Nanobody edits against 4a-hydroxytetrahydrobiopterin dehydratase

The target was 4a-hydroxytetrahydrobiopterin dehydratase from a Nitrospirota bacterium.

Target sequence: METAMDSGWIESGSAIEREFTFSSYLDGAKFAATVAEKAEEVAHHPDIVIGYKKVKIITTTHDRGDTVTQKDINLANEIDTLYQAG

Starting nanobody, numbered sequentially along the chain: QVQLQESGGGLVQPGGSLRLSCAASGSIFSIGIMGWYRQVPGKERELVATILRDGNTDFADSARGRFTISRGNAKNTVYLQMNNLKPEDTAVYYCWSLSRGPDGGQTWGQGTQVTVSS

Predicted complex (target, then binder):
């Protein structure tokens, strides 16, 4: 009965982040684009870092002095769902 | 692995105050964010307050201005001071933490009951 947030999310500085892995670079880039679309929909935008066969997502709330808020946790849950669906 | 233990819950009258404490044990150097959630039976858990290792805090709108959160000097203890309590604050309060190291993940306490009733 915990939140849906995956165990891969960790605190990093004033943010939370998770690294997602993929079988190809292109699949990672497509995932990143899907995350960006969700970010626009919910008006809360993470940093998306596309590496070789992996994507790191970093989210924090800047207008609260760079801290983790419910917006970040909600976004993390949405991103986890997008990853599981792909 | 981190274990979290809450204390300080109880019954108070409206307008009263309570101070909740949460102590972490185990792999305490991996603890990053600490905070508090609360849950009314039949509803989803609600984030109440967070505190990062650097001291930055945030609060749900329902708690802002009435609650404060602080962290002990060793970073493995967190406190929630709840003032001007209202009946709608009645819930089980869970201590929560998120890892800051490569051993990621979140940990929950067992919960402490807070009841605000005359």
């Amino acid at each position: 009965m915990e939140t849906a947030m995956d165990s891969g999310w960790i605190e990093s500085g004033s943010a939370i982040e998770r690294e997602f892995t993929f079988s190809s670079y292109l699949d990672g880039a497509k995932f990143a684009a899907t995350v960006a679309e969700k970010a626009e929909e919910v008006a809360h935008h993470p940093d998306i870092v596309i590496g070789y066969k992996k994507v790191k997502i970093i989210t924090t709330t800047h207008d609260r002095g760079d801290t983790v808020t419910q917006k970040d946790i909600n976004l993390a849950n949405e991103i986890d769902t997008l990853y599981q669906a792909g | 692995q981190v274990q979290l233990q809450e204390s300080g819950g109880g019954l108070v009258q409206p307008g009263g105050s309570l101070r909740l404490s949460c102590a972490a044990s185990g792999s305490i150097f991996s603890i990053g964010i600490m905070g508090w959630y609360r849950q009314v039976p039949g509803k989803e858990r609600e984030l109440v307050a967070t505190i990062l290792r650097d001291g930055n805090t945030d609060f749900a709108d329902s708690a802002r201005g009435r609650f404060t959160i602080s962290r002990g000097n060793a970073k493995n203890t967190v406190y929630l001071q709840m003032n001007n309590l209202k009946p709608e604050d009645t819930a089980v309060y869970y201590c929560w933490s998120l890892s800051r190291g490569p051993d990621g993940g979140q940990t929950w306490g067992q919960g402490t009951q807070v009841t605000v009733s005359s």

No experiment stands behind these structures or binding outcomes; all are computed predictions.

Round 1. Binding to the target was examined for the G105L variant, and the predicted result was a loss relative to the starting design. Gly105, in CDR3, had made backbone-to-backbone hydrogen bonds with target Ser7 and Trp9. The variant could not be placed reliably, so it is only an inference that a side chain disturbed this close backbone approach. The edit was dropped.

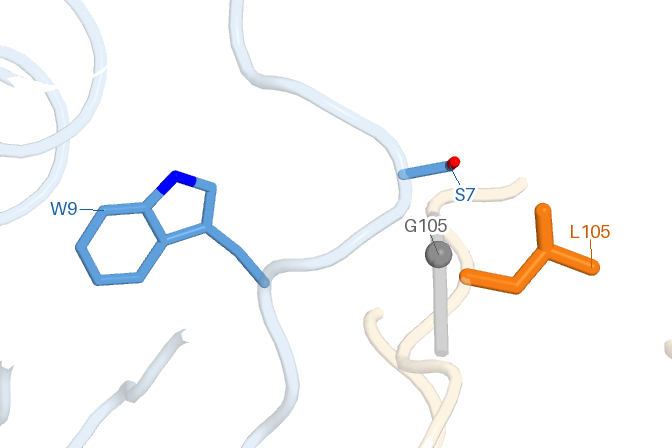
G105L laid onto the earlier pose, with the old residue in gray, the new side chain in orange and target Ser7 and Trp9 in blue. The close-ups each come from a single predicted structure, whose polar contacts are dashed; only those that persist from model to model count as bonds in the text.

Round 2. The edit was D58E, and the computed verdict was destabilizing for binding. Asp58, in CDR2, had formed a salt bridge with target Arg64 and rested against Thr67 and Thr69. Glutamate keeps the charge but adds a methylene, which may have spoiled the spacing, though no dependable pose emerged to show it. Asp58 stayed.

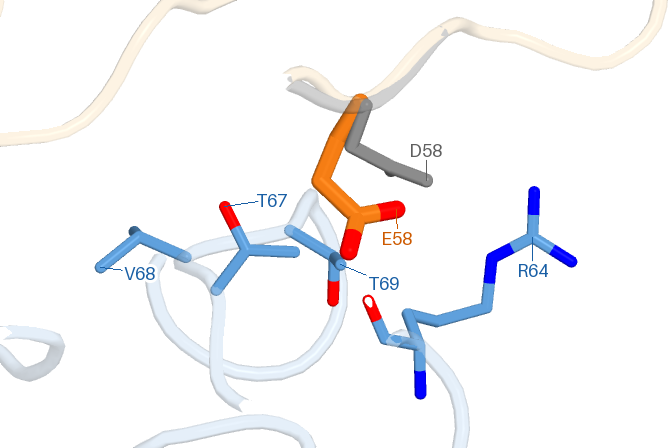
D58E laid onto the earlier pose, beside target Arg64, Thr67, Val68 and Thr69.

Round 3. What L52G did was reduce predicted binding. Leu52, in CDR2, had lain against target Ser14, Thr67 and Val68. The variant's placement was uncertain, but removing the side chain probably gave up that packing and may have loosened the loop. The edit was discarded.

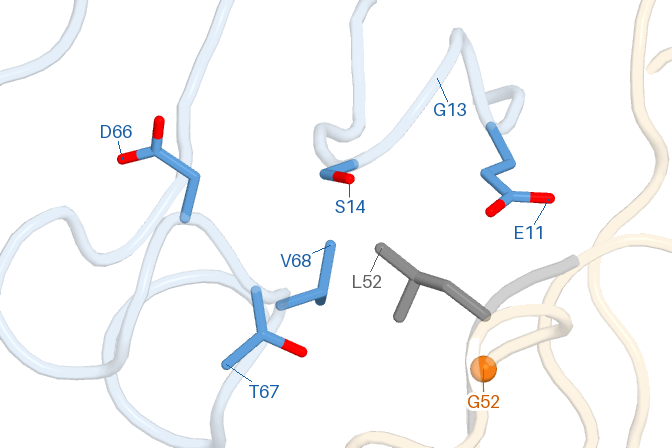
L52G with target Glu11, Ser14, Thr67 and Val68.

Round 4. With G32R/G105F, the binder was predicted to hold the target more loosely. Gly32, in CDR1, had only grazed target Glu11, while Gly105 had supplied the backbone bonds to target Ser7 and Trp9. Two glycines became bulky residues at once and no trustworthy pose resulted, so neither edit could be singled out. Neither was kept.

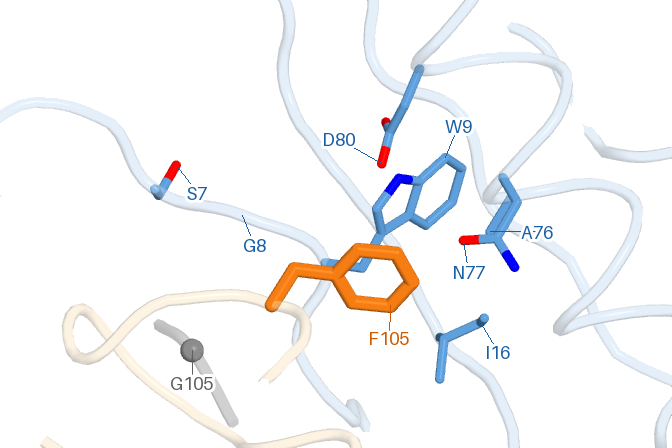
G105F with target Ser7, Gly8, Trp9 and Ile16.

Round 5. The I33L/L52Q variant was predicted to bind more tightly than the starting design. In CDR1, Ile33 had contacted target Glu11 and Val68, whereas Leu33 made a backbone hydrogen bond to Glu11. Gln52 retained leucine's contacts with target Thr67 and Val68 and added a hydrogen bond to the Val68 backbone, which a hydrocarbon side chain cannot make. Binder Asn56 and Thr57 gained bonds to target Thr67 and Arg64, respectively, while binder Thr50 and Asn56 lost theirs to the Val68 and Asp66 backbones. Both edits were carried forward.

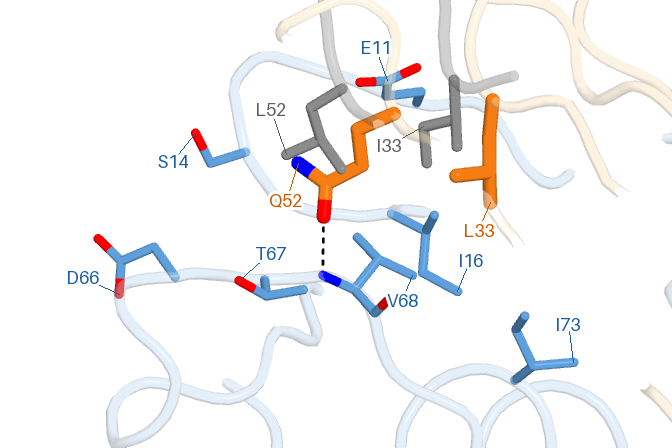
I33L/L52Q with target Glu11, Ser14, Thr67 and Val68.

Round 6. The modelled complex with the G32D/G104R variant was far weaker than that of the best design so far. Binder Gly32 had sat at the edge of target Glu11, and Gly104, in CDR3, had skimmed target Ser7, Trp9 and Ile10. Aspartate might have repelled Glu11, or arginine crowded the loop, but without a reliable pose both ideas remained conjecture. Both glycines stayed.

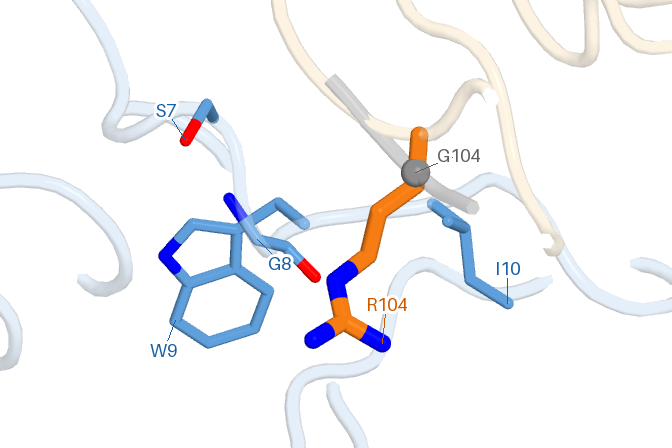
G104R laid onto the earlier pose, beside target Ser7, Gly8, Trp9 and Ile10.

Round 7. For D54N/S99P, the result was a large gain in predicted binding over the best design so far. Asn54, in CDR2, brushed target Ser14 as aspartate had, and Pro99, in CDR3, preserved serine's backbone bond with target Glu11. Binder Gln52 and Arg53 settled against Glu11, while Leu98 lost contact with target Trp9, Ile10 and Ile16. These contacts hardly explained so large a gain. Proline may have stiffened the loop, or losing a negative charge may have suited this acidic target. Both edits were kept.

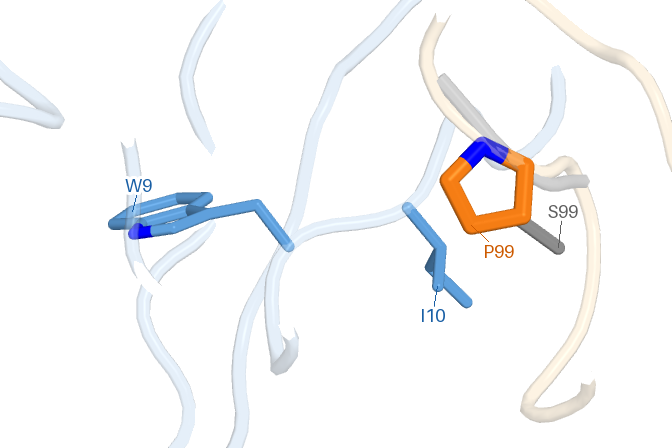
S99P with target Trp9 and Ile10.

Round 8. The edit was G105Q, and the computed verdict was stabilizing for binding. By now binder Gly105 only grazed target Ser7, without its original backbone bonds. Gln105 made no lasting target contact, but binder Leu98 regained target Trp9, Ile10 and Ile16, suggesting an indirect effect on CDR3. The contrast with round 1 could reflect either the altered loop or the more polar side chain. The edit was carried forward.

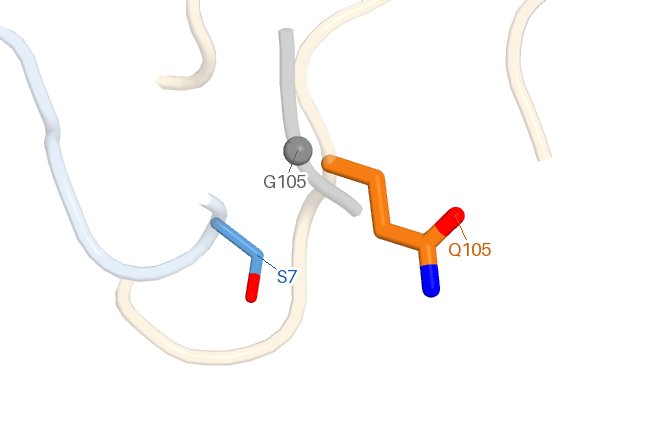
G105Q with target Ser7.

Round 9. What T50M/Q52S did was lower predicted binding. In CDR2, Met50 reached target Val68, Thr69 and Ile73, a patch that threonine had scarcely met. Ser52, however, only brushed target Glu11, giving up glutamine's packing and its bond to the Val68 backbone. The short serine plausibly cost more than methionine supplied, although the edits were not tested apart. Both were dropped.

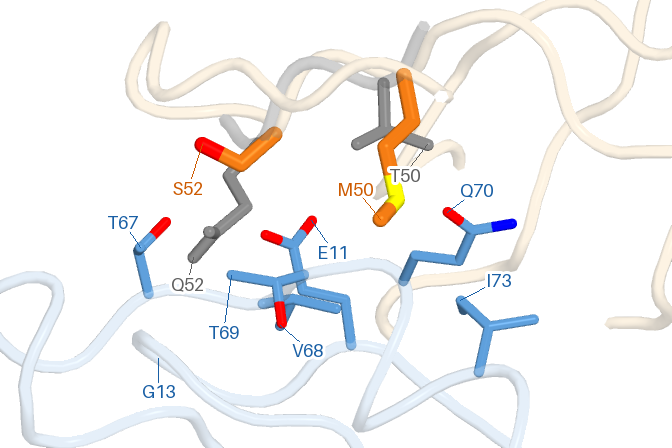
T50M/Q52S with target Glu11, Thr67, Val68, Thr69 and Ile73.

Round 10. The R53Y/L98M variant was predicted to bind about as tightly as the best design so far. Tyr53, in CDR2, lost arginine's packing against target Glu11 but kept the backbone hydrogen bond, which needs no particular side chain. Met98, in CDR3, covered target Met5, Trp9, Ile10 and Ile16 as leucine had, and added Glu11, consistent with one flexible hydrophobic residue standing in for another. Neither edit was adopted.

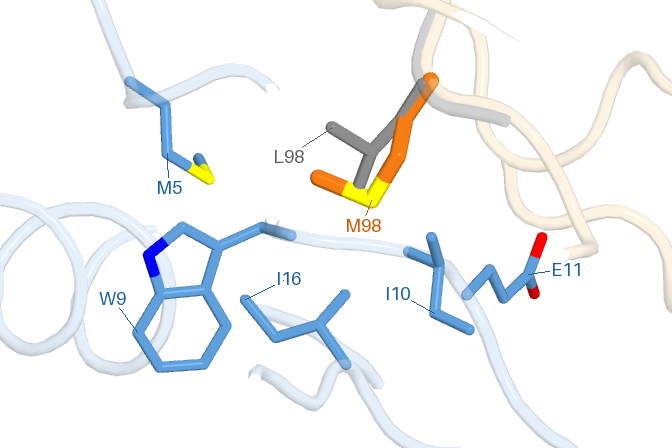
L98M with target Met5, Trp9, Ile10, Glu11 and Ile16.

Round 11. The modelled complex with the L33I variant was about as tight as that of the best design so far. Ile33 kept the backbone bond and packing with target Glu11 and also reached Val68, while binder Gln52 lost its Glu11 contact. The two isomers appeared interchangeable here, hinting that position 52 had mattered more in round 5. Leu33 stayed.

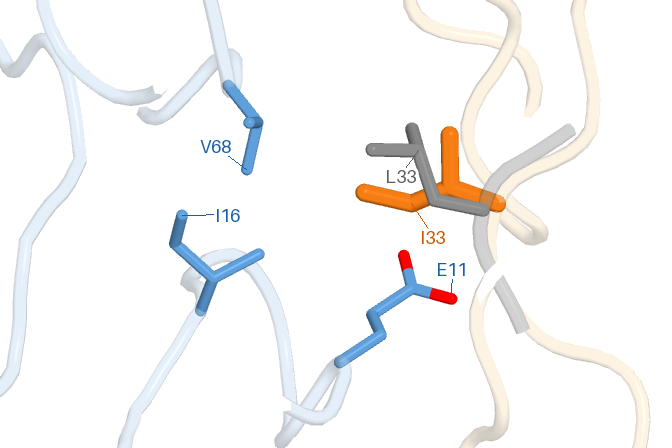
L33I with target Glu11, Ile16 and Val68.

Round 12. Binding was examined for T50L/G101F, and the predicted result was a gain over the best design so far. Leu50 lay against target Thr69 and Ile73, where threonine had only skimmed Val68 and Ile73. Phe101, in CDR3, remained as marginal to target Ile10 as glycine had been. Binder Leu33, Tyr37 and Pro102 picked up target Val68, Ala4 and Ile10, respectively. Better hydrophobic filling at position 50 was a plausible cause, but phenylalanine could also have reshaped its loop. Both edits were carried forward.

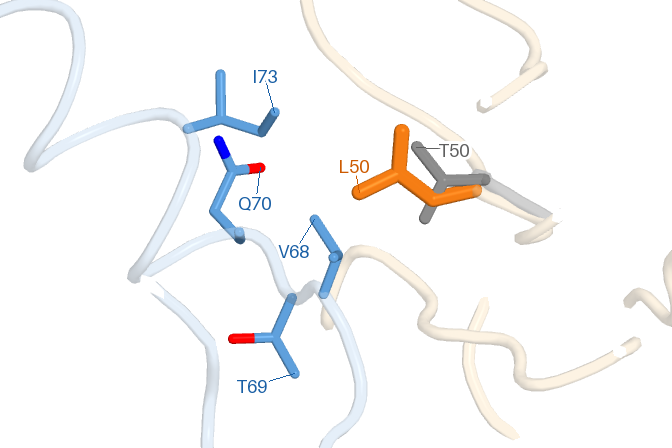
T50L with target Val68, Thr69, Gln70 and Ile73.

Round 13. The edits were G32A/N56T, and the computed verdict was strongly destabilizing for binding. Asn56, in CDR2, had hydrogen-bonded to target Thr67 and the Gly65 backbone; Thr56 kept only the packing against Thr67. Binder Thr57 also lost its bond to target Arg64. Ala32 pressed against target Glu11, to which binder Gln52 gained a bond as Arg53 lost its packing there. Either the broken polar network or crowding near Glu11 could have been responsible. Both edits were discarded.

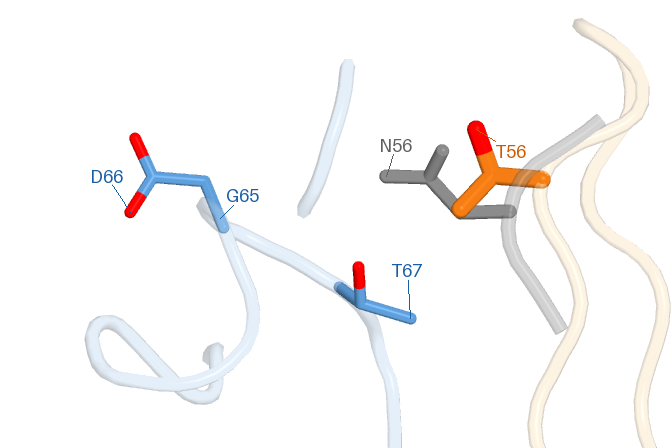
N56T with target Gly65, Asp66 and Thr67.

Round 14. What L33A/L98F did was sharply reduce predicted binding. Ala33 held the backbone bond to target Glu11 but no longer packed against Glu11 or Val68. Phe98 exchanged target Met5 for Glu11, and binder Tyr37 and Leu50 lost their contacts with target Ala4, Thr69 and Ile73. A gap at one position and a rigid ring at the other may have shifted how the binder sat. Neither edit was kept.

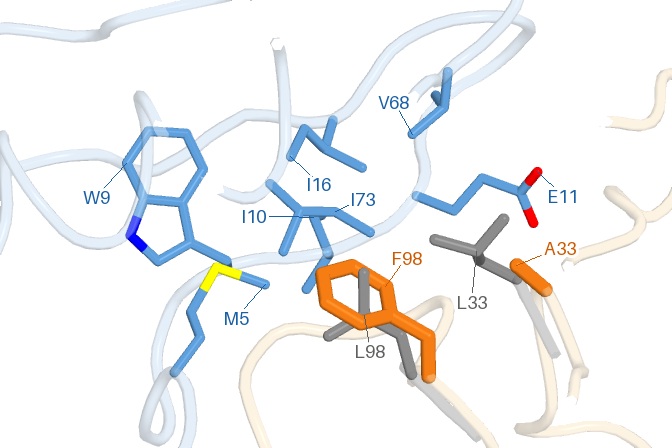
L33A/L98F with target Met5, Trp9, Ile10, Glu11, Ile16 and Val68.

Round 15. With Q52F/F101G, the binder was predicted to hold the target far more loosely. Gln52 had fitted among target Glu11, Thr67 and Val68, and a phenyl ring could not reproduce its hydrogen bond to the Val68 backbone. Phe101 had made little contact with target Ile10, though it may have supported CDR3. No credible pose was obtained to separate these possibilities, and both edits were dropped.

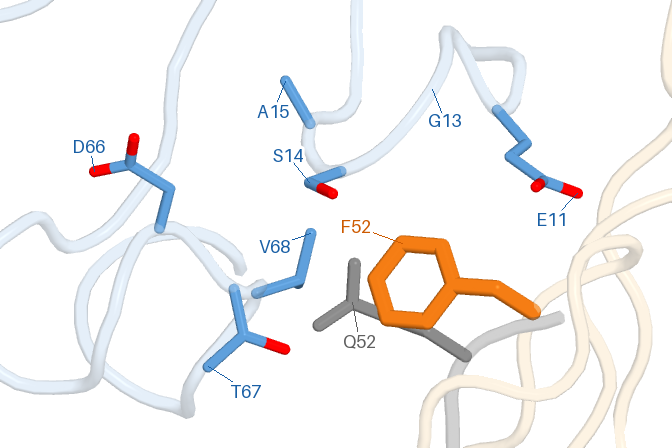
Q52F with target Glu11, Ser14, Thr67 and Val68.

Round 16. The Q52L variant was predicted to bind less tightly than the best design so far. Leu52 contacted target Glu11, Ser14 and Val68 but lost Thr67 and the bond to the Val68 backbone. Binder Asn56 also let go of Thr67, and new contacts from binder Arg45 to target Glu2 and Asn54 to Ser14 apparently did not compensate. This single edit isolated glutamine's advantage, probably owed to its amide. Gln52 stayed.

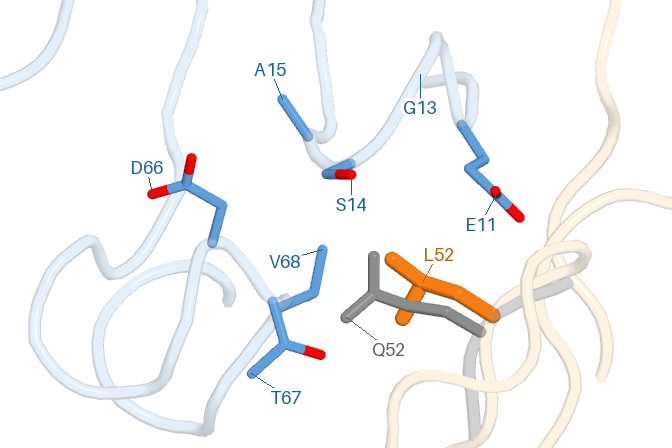
Q52L with target Glu11, Ser14, Thr67 and Val68.

Round 17. The modelled complex with the P99Y/Q106L variant was far weaker than that of the best design so far. Tyr99 lost proline's backbone bond with target Glu11 and found no stable contact. Gln106, in CDR3, had hydrogen-bonded to the backbones of target Ala4, Met5 and Asp6, whereas Leu106 merely leaned on Ser7. Binder Leu33 and Tyr37 lost packing too. Polar anchors vanished at both edited positions, so the loss could not be assigned to one. Both edits were discarded.

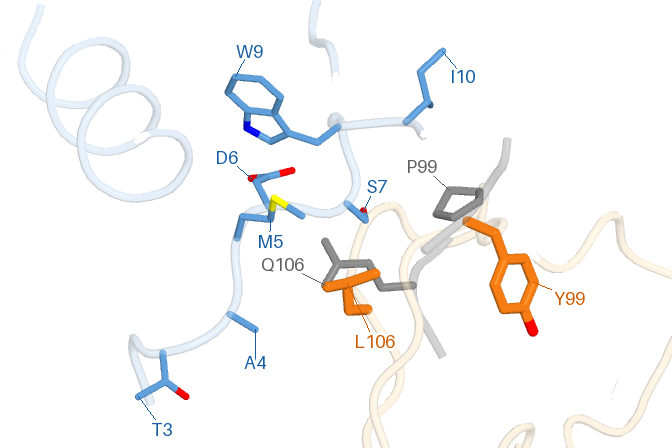
P99Y/Q106L with target Ala4, Met5, Asp6, Ser7, Trp9 and Ile10.

The best design overall came from round 12. It carried I33L/T50L/L52Q/D54N/S99P/G101F/G105Q, had a confidently modelled interface, and was predicted to bind far better than the start.

Final sequence: QVQLQESGGGLVQPGGSLRLSCAASGSIFSIGLMGWYRQVPGKERELVALIQRNGNTDFADSARGRFTISRGNAKNTVYLQMNNLKPEDTAVYYCWSLPRFPDGQQTWGQGTQVTVSS

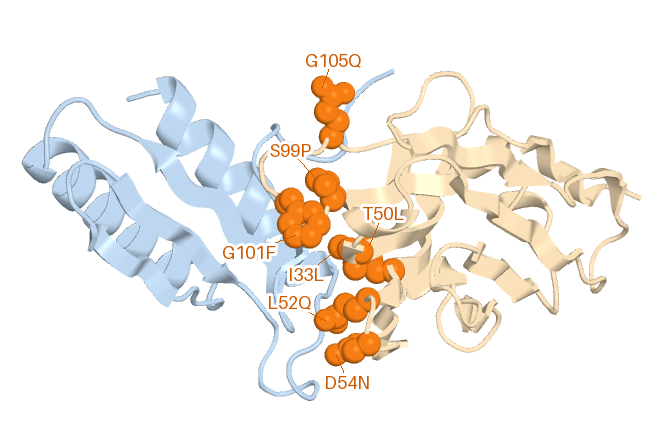
The whole final complex, with the target in pale blue, the binder in pale orange and the side chains that differ from the start as orange spheres.

Along the target stretch from Arg64 to Ile73, the predictions favored closely fitted polar side chains in CDR2. These were Gln52 for the Val68 backbone, Asn56 for Gly65 and Thr67, and Asp58, in preference to glutamate, for target Arg64. Single edits supported positions 52 and 58, while the case for 56 rested on a pair. Binder Leu50 covered target Thr69 and Ile73, though its benefit was never isolated.

Along the target stretch from Ala4 to Ile16, the predictions favored medium-sized hydrophobic residues: leucine or isoleucine at binder position 33, and leucine or probably methionine at 98. Backbone bonds from binder positions 33, 53 and 99 held target Glu11, and the amide of Gln106 held the target's N-terminal backbone. Pro99 and Asn54 were favored together, and Gln105 helped after they were in place.

The predictions argued against shortening binder position 52 or making it hydrophobic, and against large hydrophobic residues at 105 in the starting loop. On the weaker evidence of paired edits, they also disfavored replacing Gly32 or Gly104, alanine at 33 with phenylalanine at 98, and giving up Pro99 and Gln106.